# Side-chain swaps in a nanobody against a Treponema hemerythrin family protein

The target is a hemerythrin family protein from Treponema.

Target sequence: MSEIKGFEWEDSLSVGYNTIDLHHKKLLTIMGQFKDLFDLPQEEYKLKIGKILKNLSDYTYYHFEEEEKVMKEYGYPYLKEHAEIHKSFIKKIREAIVPLASGNIETGLQFYDFLGRWLVEHIAGADHDWAEYIHKEHPEAQF

Starting nanobody, numbered sequentially along the chain: QVQLQESGGGLVQAGGSLRLSCAASGNISSLKGMGWYRQAPGKEREFVAAIYSSGFTLYADSVKGRFTISRDNAKNTVYLQMNSLKPEDTAVYYCASNGPRYWGQGTQVTVSS

Here is the predicted structure of the unmutated complex.
Amino acid sequence: MSEIKGFEWEDSLSVGYNTIDLHHKKLLTIMGQFKDLFDLPQEEYKLKIGKILKNLSDYTYYHFEEEEKVMKEYGYPYLKEHAEIHKSFIKKIREAIVPLASGNIETGLQFYDFLGRWLVEHIAGADHDWAEYIHKEHPEAQF
Amino acid sequence: QVQLQESGGGLVQAGGSLRLSCAASGNISSLKGMGWYRQAPGKEREFVAAIYSSGFTLYADSVKGRFTISRDNAKNTVYLQMNSLKPEDTAVYYCASNGPRYWGQGTQVTVSS
Repeated sequence: MSEIKGFEWEDSLSVGYNTIDLHHKKLLTIMGQFKDLFDLPQEEYKLKIGKILKNLSDYTYYHFEEEEKVMKEYGYPYLKEHAEIHKSFIKKIREAIVPLASGNIETGLQFYDFLGRWLVEHIAGADHDWAEYIHKEHPEAQF
Repeated sequence: QVQLQESGGGLVQAGGSLRLSCAASGNISSLKGMGWYRQAPGKEREFVAAIYSSGFTLYADSVKGRFTISRDNAKNTVYLQMNSLKPEDTAVYYCASNGPRYWGQGTQVTVSS
């Protein structure tokens, strides 16, 4: 019996740039892998949670780095402010890895829910802000 | 368009407290998250705190444990409770959307020693 909310790609999340849209889709795919762990017995969950959290942390860091490179390349005025939010979020993920890897399914579910809600909200809001700037100021940009 | 209006700044002695407010109006249905930035004279603007519709919060290390961001969705208002203020917290505080895209005009906070 699973009542756990999924965080799935919707076309409204698209920022209009293929490379970044693929990163966002990959992040949501990793969230789905995280969600699948909650259907497992506690012992199997404990064996798998650490790898999923590490993969999520590594890919999020990579994605934020690539996103910030794009913002810098095209002169987004609020790159520094946006990057500080990224830095704070990565720190929060990193600090959660050890406690969650040794915790139970219930604490993992709480983190999954907050993480997914943040990710979708950040993509739909803050990421559209830099993308709309680039679409307007650099209509020729492709990536 | 979205309009953001800060209030609550002022002069306070070190160790004191202030509560900043940021009211949002206009086309706020597109507003996903809000936060605070600050800029001291001669320095670059820096992130302070953010809050999202889920209730999730982020804080800069320099304010963690002393500042608390909160939200009243019925009033479309975000608050920054600033405790244990230090002279280093002296700055103009700006409310902003979490792109950021929309900015308030700023409210001065001055912490005297």

All structures and effects on binding described here are a model's predictions, and none has been measured.

## Trial 1: N98I

N98, in the binder's CDR3, only grazes target I85 and A126. With N98I, predicted binding gets worse. The variant has no reliable pose, so contacts cannot explain the loss, although isoleucine's branch beside the backbone may be awkward here.

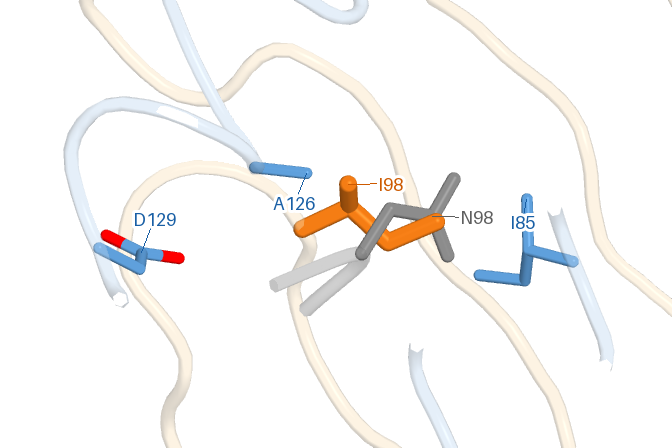
N98I overlaid on the parent pose near I85, A126 and D129, with the old side chain gray, the new one orange and target residues blue. The close-ups each come from a single predicted structure, whose polar contacts are dashed; the text goes by what most predictions agree on, which may be fewer bonds.

## Trial 2: G99N

The backbone of CDR3 residue G99 hydrogen bonds to target H82 and D129. Set against the parent sequence, G99N proves far inferior in modelled binding. Its placement is uncertain; the loop may need glycine's flexibility or small size to approach the target.

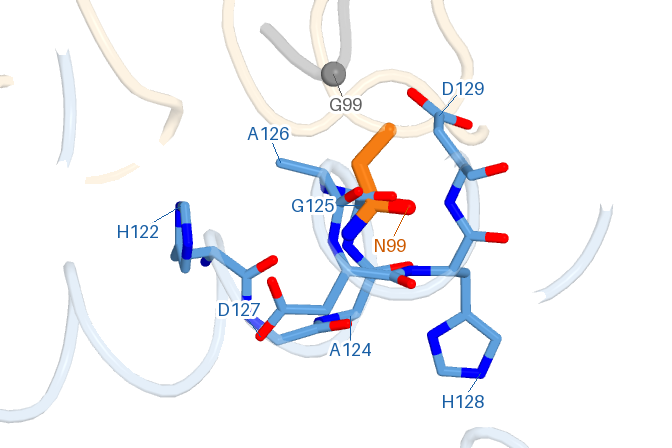
G99N overlaid on the parent pose beside the target stretch from H122 to D129.

## Trial 3: G33S

G33 in CDR1 lies at the edge of contact with target E121. Next to the parent, the G33S variant is expected to bind better, and it becomes the parent sequence. The serine makes no persistent target contact, but binder S54 replaces S53 in a hydrogen bond to E121, and binder N98 settles against target G125. The benefit may be indirect, with serine restraining a flexible loop.

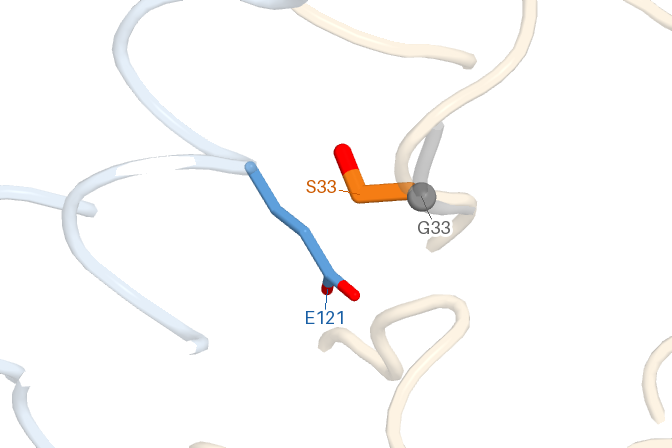
G33S and target E121.

## Trial 4: Y52M

Y52 in CDR2 hydrogen bonds to target W118 and rests against both W118 and E121. When it comes to Y52M, computed binding falls sharply. No dependable pose emerges. Methionine has neither the ring nor the hydroxyl, and either could matter.

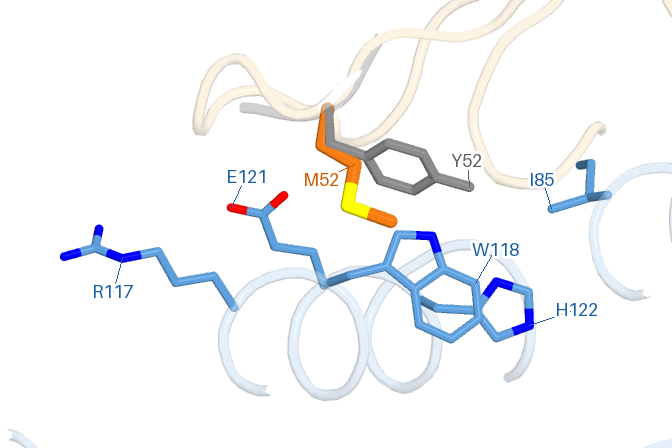
Y52M overlaid on the parent pose near target W118, E121 and H122.

## Trial 5: F56Y

CDR2 residue F56 nestles among target F89, K92, F114 and W118. In comparison with the parent, the predicted binding of F56Y is much weaker. The model cannot place the variant with confidence. Only a hydroxyl is added, suggesting that this largely aromatic patch lacks room or a polar partner for it.

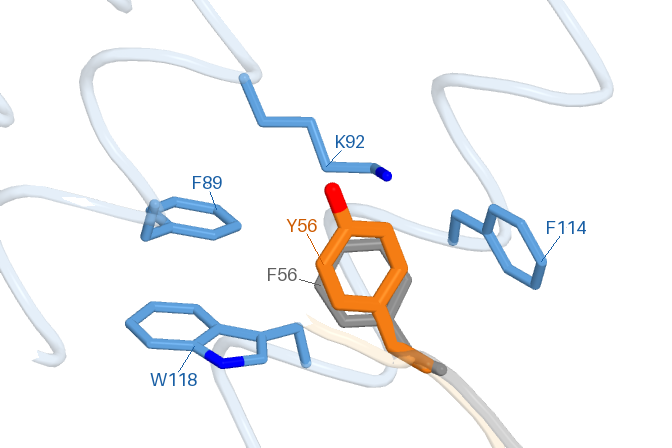
F56Y overlaid on the parent pose among target F89, K92, F114 and W118.

## Trial 6: Y52V

This swap puts valine in place of the binder tyrosine that bonds to target W118 and leans on E121. The Y52V variant is predicted to bind far worse than the parent. Its pose is unresolved. As with methionine, hydrophobicity alone seems a poor substitute for a ring that can hydrogen bond.

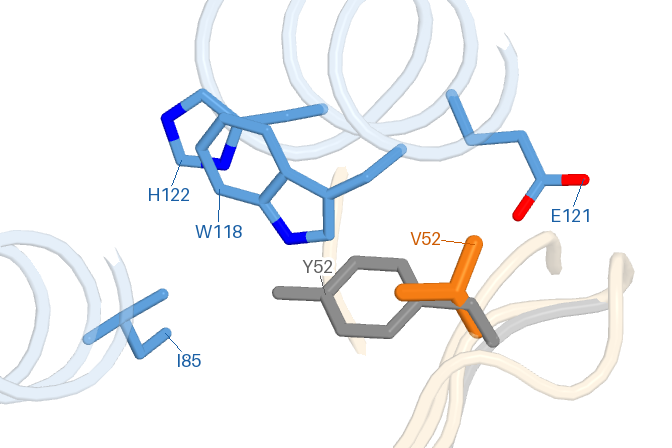
Y52V overlaid on the parent pose near target I85, W118 and E121.

## Trial 7: N98Y

In the current parent, binder N98 lies against target G125. With N98Y, expected binding declines. The tyrosine reaches target I85, H122 and A126, while binder K32 leaves target A124 and the hydrogen bond to E121 returns from binder S54 to S53. The bulky ring may win its contacts at the expense of the surrounding fit.

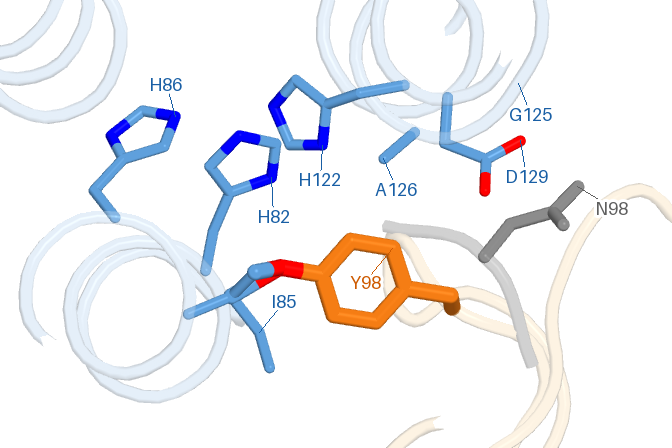
N98Y with target I85, H122, G125 and A126.

## Trial 8: L58S

L58 in CDR2 covers target S88 and F89. Measured against the parent only by the model, L58S proves far inferior in binding. No trustworthy pose is found, but a small polar serine would plausibly leave this part of the target helix poorly covered.

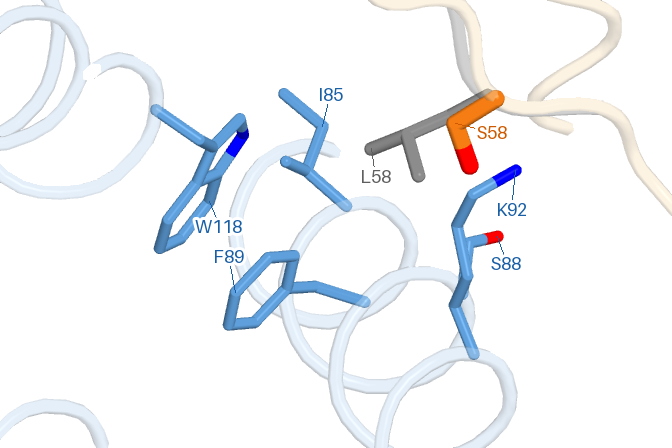
L58S overlaid on the parent pose near target S88, F89 and K92.

## Trial 9: N98L

Leucine now replaces the CDR3 asparagine that sits against target G125. Next to the parent, N98L is predicted to bind better, and the swap is carried forward with G33S.

The leucine only brushes target I85 and A126. Elsewhere, binder S53 and the S33 backbone gain hydrogen bonds to target E121, binder R101 meets target Y78, and binder K32 withdraws from target E121, A124 and G125. Leucine may suit the nonpolar surroundings without isoleucine's early branch or tyrosine's bulk, though its own slight contacts explain little.

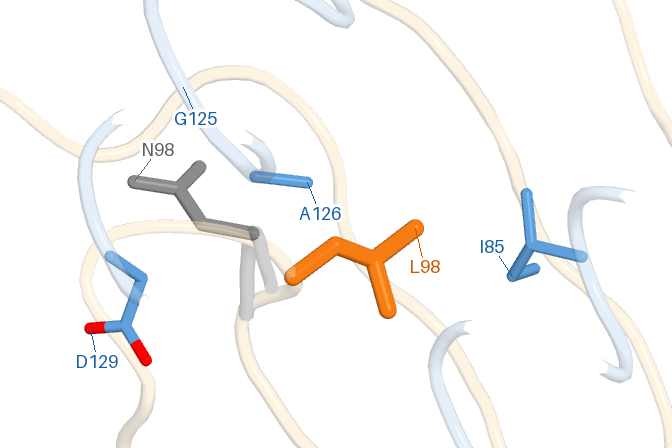
N98L with target I85, G125, A126 and D129.

## Trial 10: Y52M

Y52M is tried in the new parent, where binder Y52 still touches target E121 and hydrogen bonds to W118. Modelled binding gets much worse. This time the pose can be read: methionine contacts target W118, E121 and H122, and binder K32 and S33 gain contacts with E121, but the hydrogen bond to W118 is gone. That bond, or the flat ring presenting it, probably matters more than added packing.

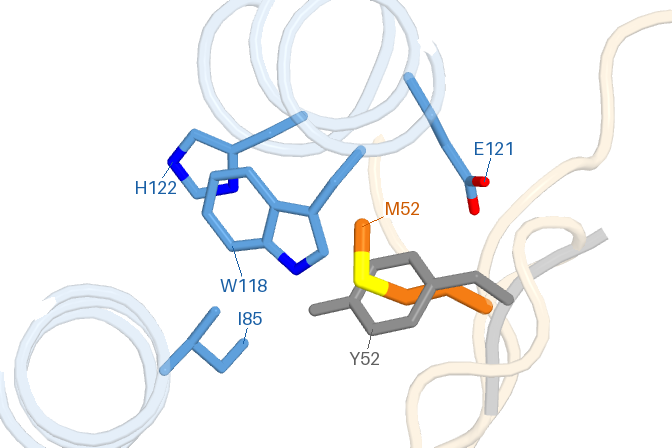
Y52M with target I85, W118, E121 and H122.

## Trial 11: L98V

Binder L98 makes only glancing contact with target I85 and A126. Set beside the parent, L98V is far inferior in predicted binding. Valine skims the same residues, but backbone hydrogen bonds disappear between binder S33 and target E121 and between binder R101 and target D129. Valine, like isoleucine, branches at the beta carbon, which may disturb the shape of CDR3.

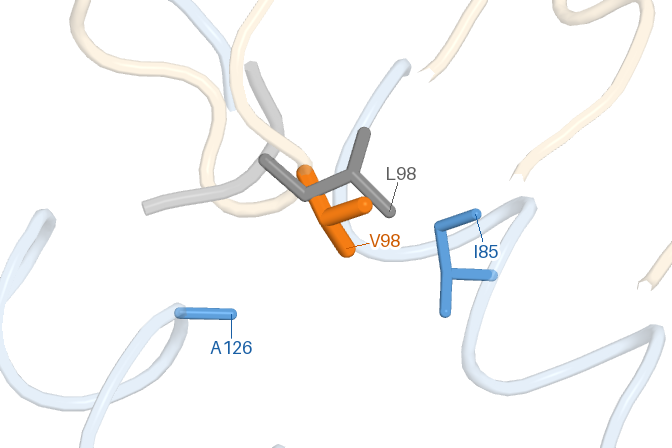
L98V with target I85 and A126.

## Trial 12: R101S

R101 in CDR3 lies along target Y78, and its backbone hydrogen bonds to target D129. The R101S variant is expected to bind much less well than the parent. Serine hydrogen bonds to D129, while binder G99 gains backbone bonds to target Y76 and H82 and binder S33 gains a bond to target E121. These apparently cannot make up for the lost packing against Y78.

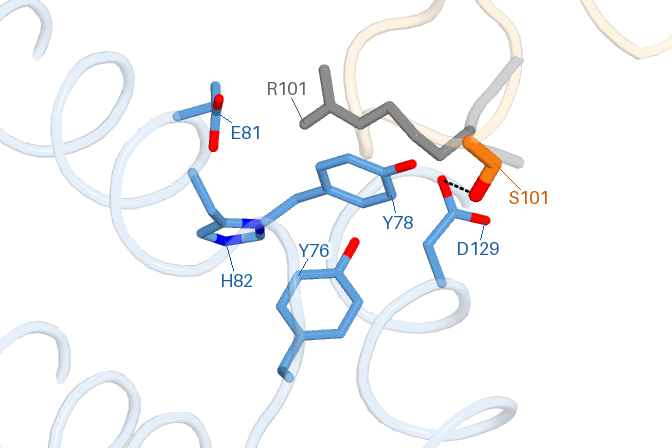
R101S with target Y76, Y78, H82 and D129.

## Trial 13: K32Y

K32 in CDR1 now has only marginal contact with target E121. As for K32Y, computed binding drops steeply. With no settled pose, the cause is unclear; the ring may crowd the interface, or the positive charge near E121 may be missed.

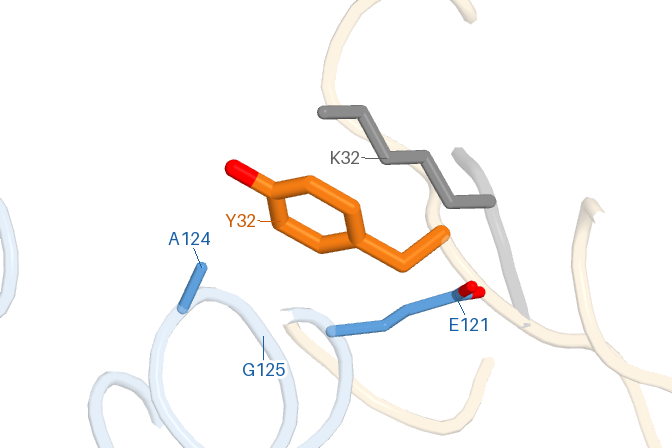
K32Y overlaid on the parent pose near target E121, A124 and G125.

## Trial 14: R101W

Tryptophan replaces the binder arginine that rests on target Y78 and makes a backbone bond to D129. Compared with the parent, R101W is superior in modelled binding, and it joins the parent sequence.

The indole hydrogen bonds to target Y76 and spreads across Y78, E81 and D129. Binder K32 and S33 add contacts with target E121, and the binder T57 backbone bonds to target K92. Even beside acidic residues, a broad packing surface seems more useful here than a positive charge.

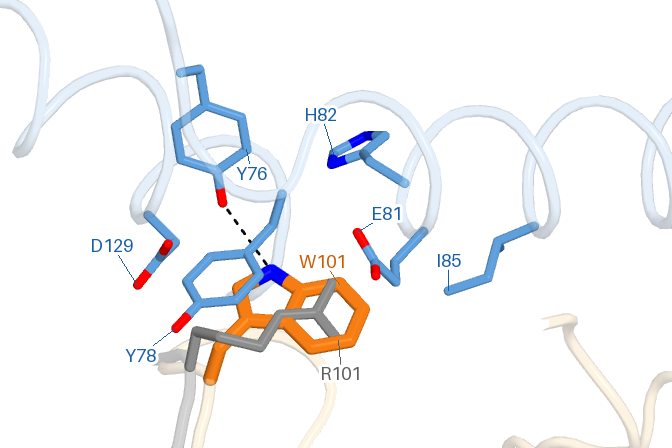
R101W with target Y76, Y78, E81 and D129.

## Trial 15: W101I

Binder W101 hydrogen bonds to target Y76 and covers Y78, E81 and D129. The W101I variant is predicted to bind about as well as the parent, so tryptophan stays. Isoleucine touches Y78 and D129 and makes a backbone bond to D129, but the Y76 bond is lost, as is one between binder S33 and target E121. Nonpolar contact with Y78 therefore appears more important than aromaticity or the bond to Y76.

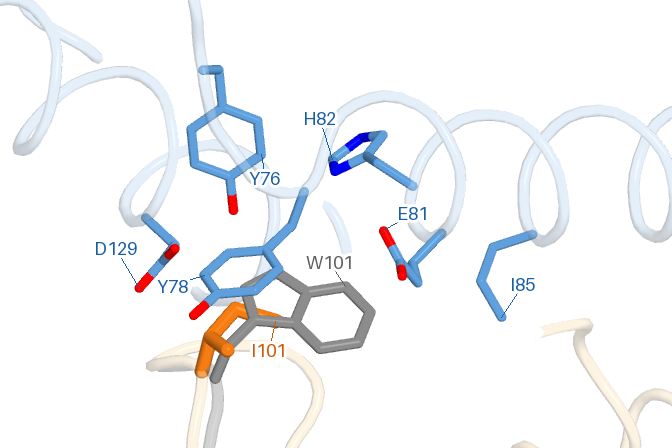
W101I with target Y76, Y78, E81 and D129.

## The resulting design and the target's preferences

The best design is G33S + N98L + R101W, which has a confidently modelled interface and is predicted to bind far better than the starting nanobody.

Final sequence: QVQLQESGGGLVQAGGSLRLSCAASGNISSLKSMGWYRQAPGKEREFVAAIYSSGFTLYADSVKGRFTISRDNAKNTVYLQMNSLKPEDTAVYYCASLGPWYWGQGTQVTVSS

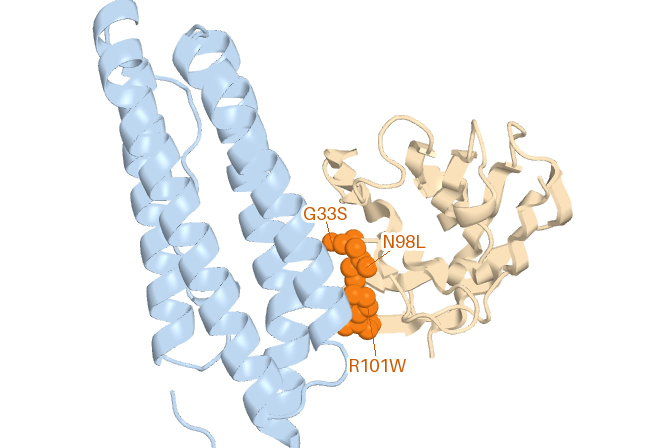
The final complex, with the target pale blue, the binder pale orange and the side chains changed by G33S + N98L + R101W as orange spheres.

The predictions favor a binder that covers the nonpolar patches of this mostly helical surface while hydrogen bonding to target E121, as binder S33 and S53 do. In CDR2, they favor tyrosine at 52 against target W118, phenylalanine at 56 against F114, and leucine at 58 over S88, F89 and K92. In CDR3, they favor leucine at 98 beside target I85, glycine at 99, and a sizeable hydrophobic residue, tryptophan or isoleucine, at 101 against Y78.

The framework also contributes, although no trial tests it. Binder Y37, F47 and W103 lie against the target surface spanning Y78 to S88, and binder R45, D61 and K64 form salt bridges with target E81, K91 and E95, respectively.

The binder swaps that the predictions disfavor are tyrosine for K32, methionine or valine at 52, an added hydroxyl at 56, serine at 58 or 101, beta-branched residues or tyrosine at 98, and asparagine at 99. Extra contacts alone are a poor guide, since several variants gain them and still lose predicted affinity.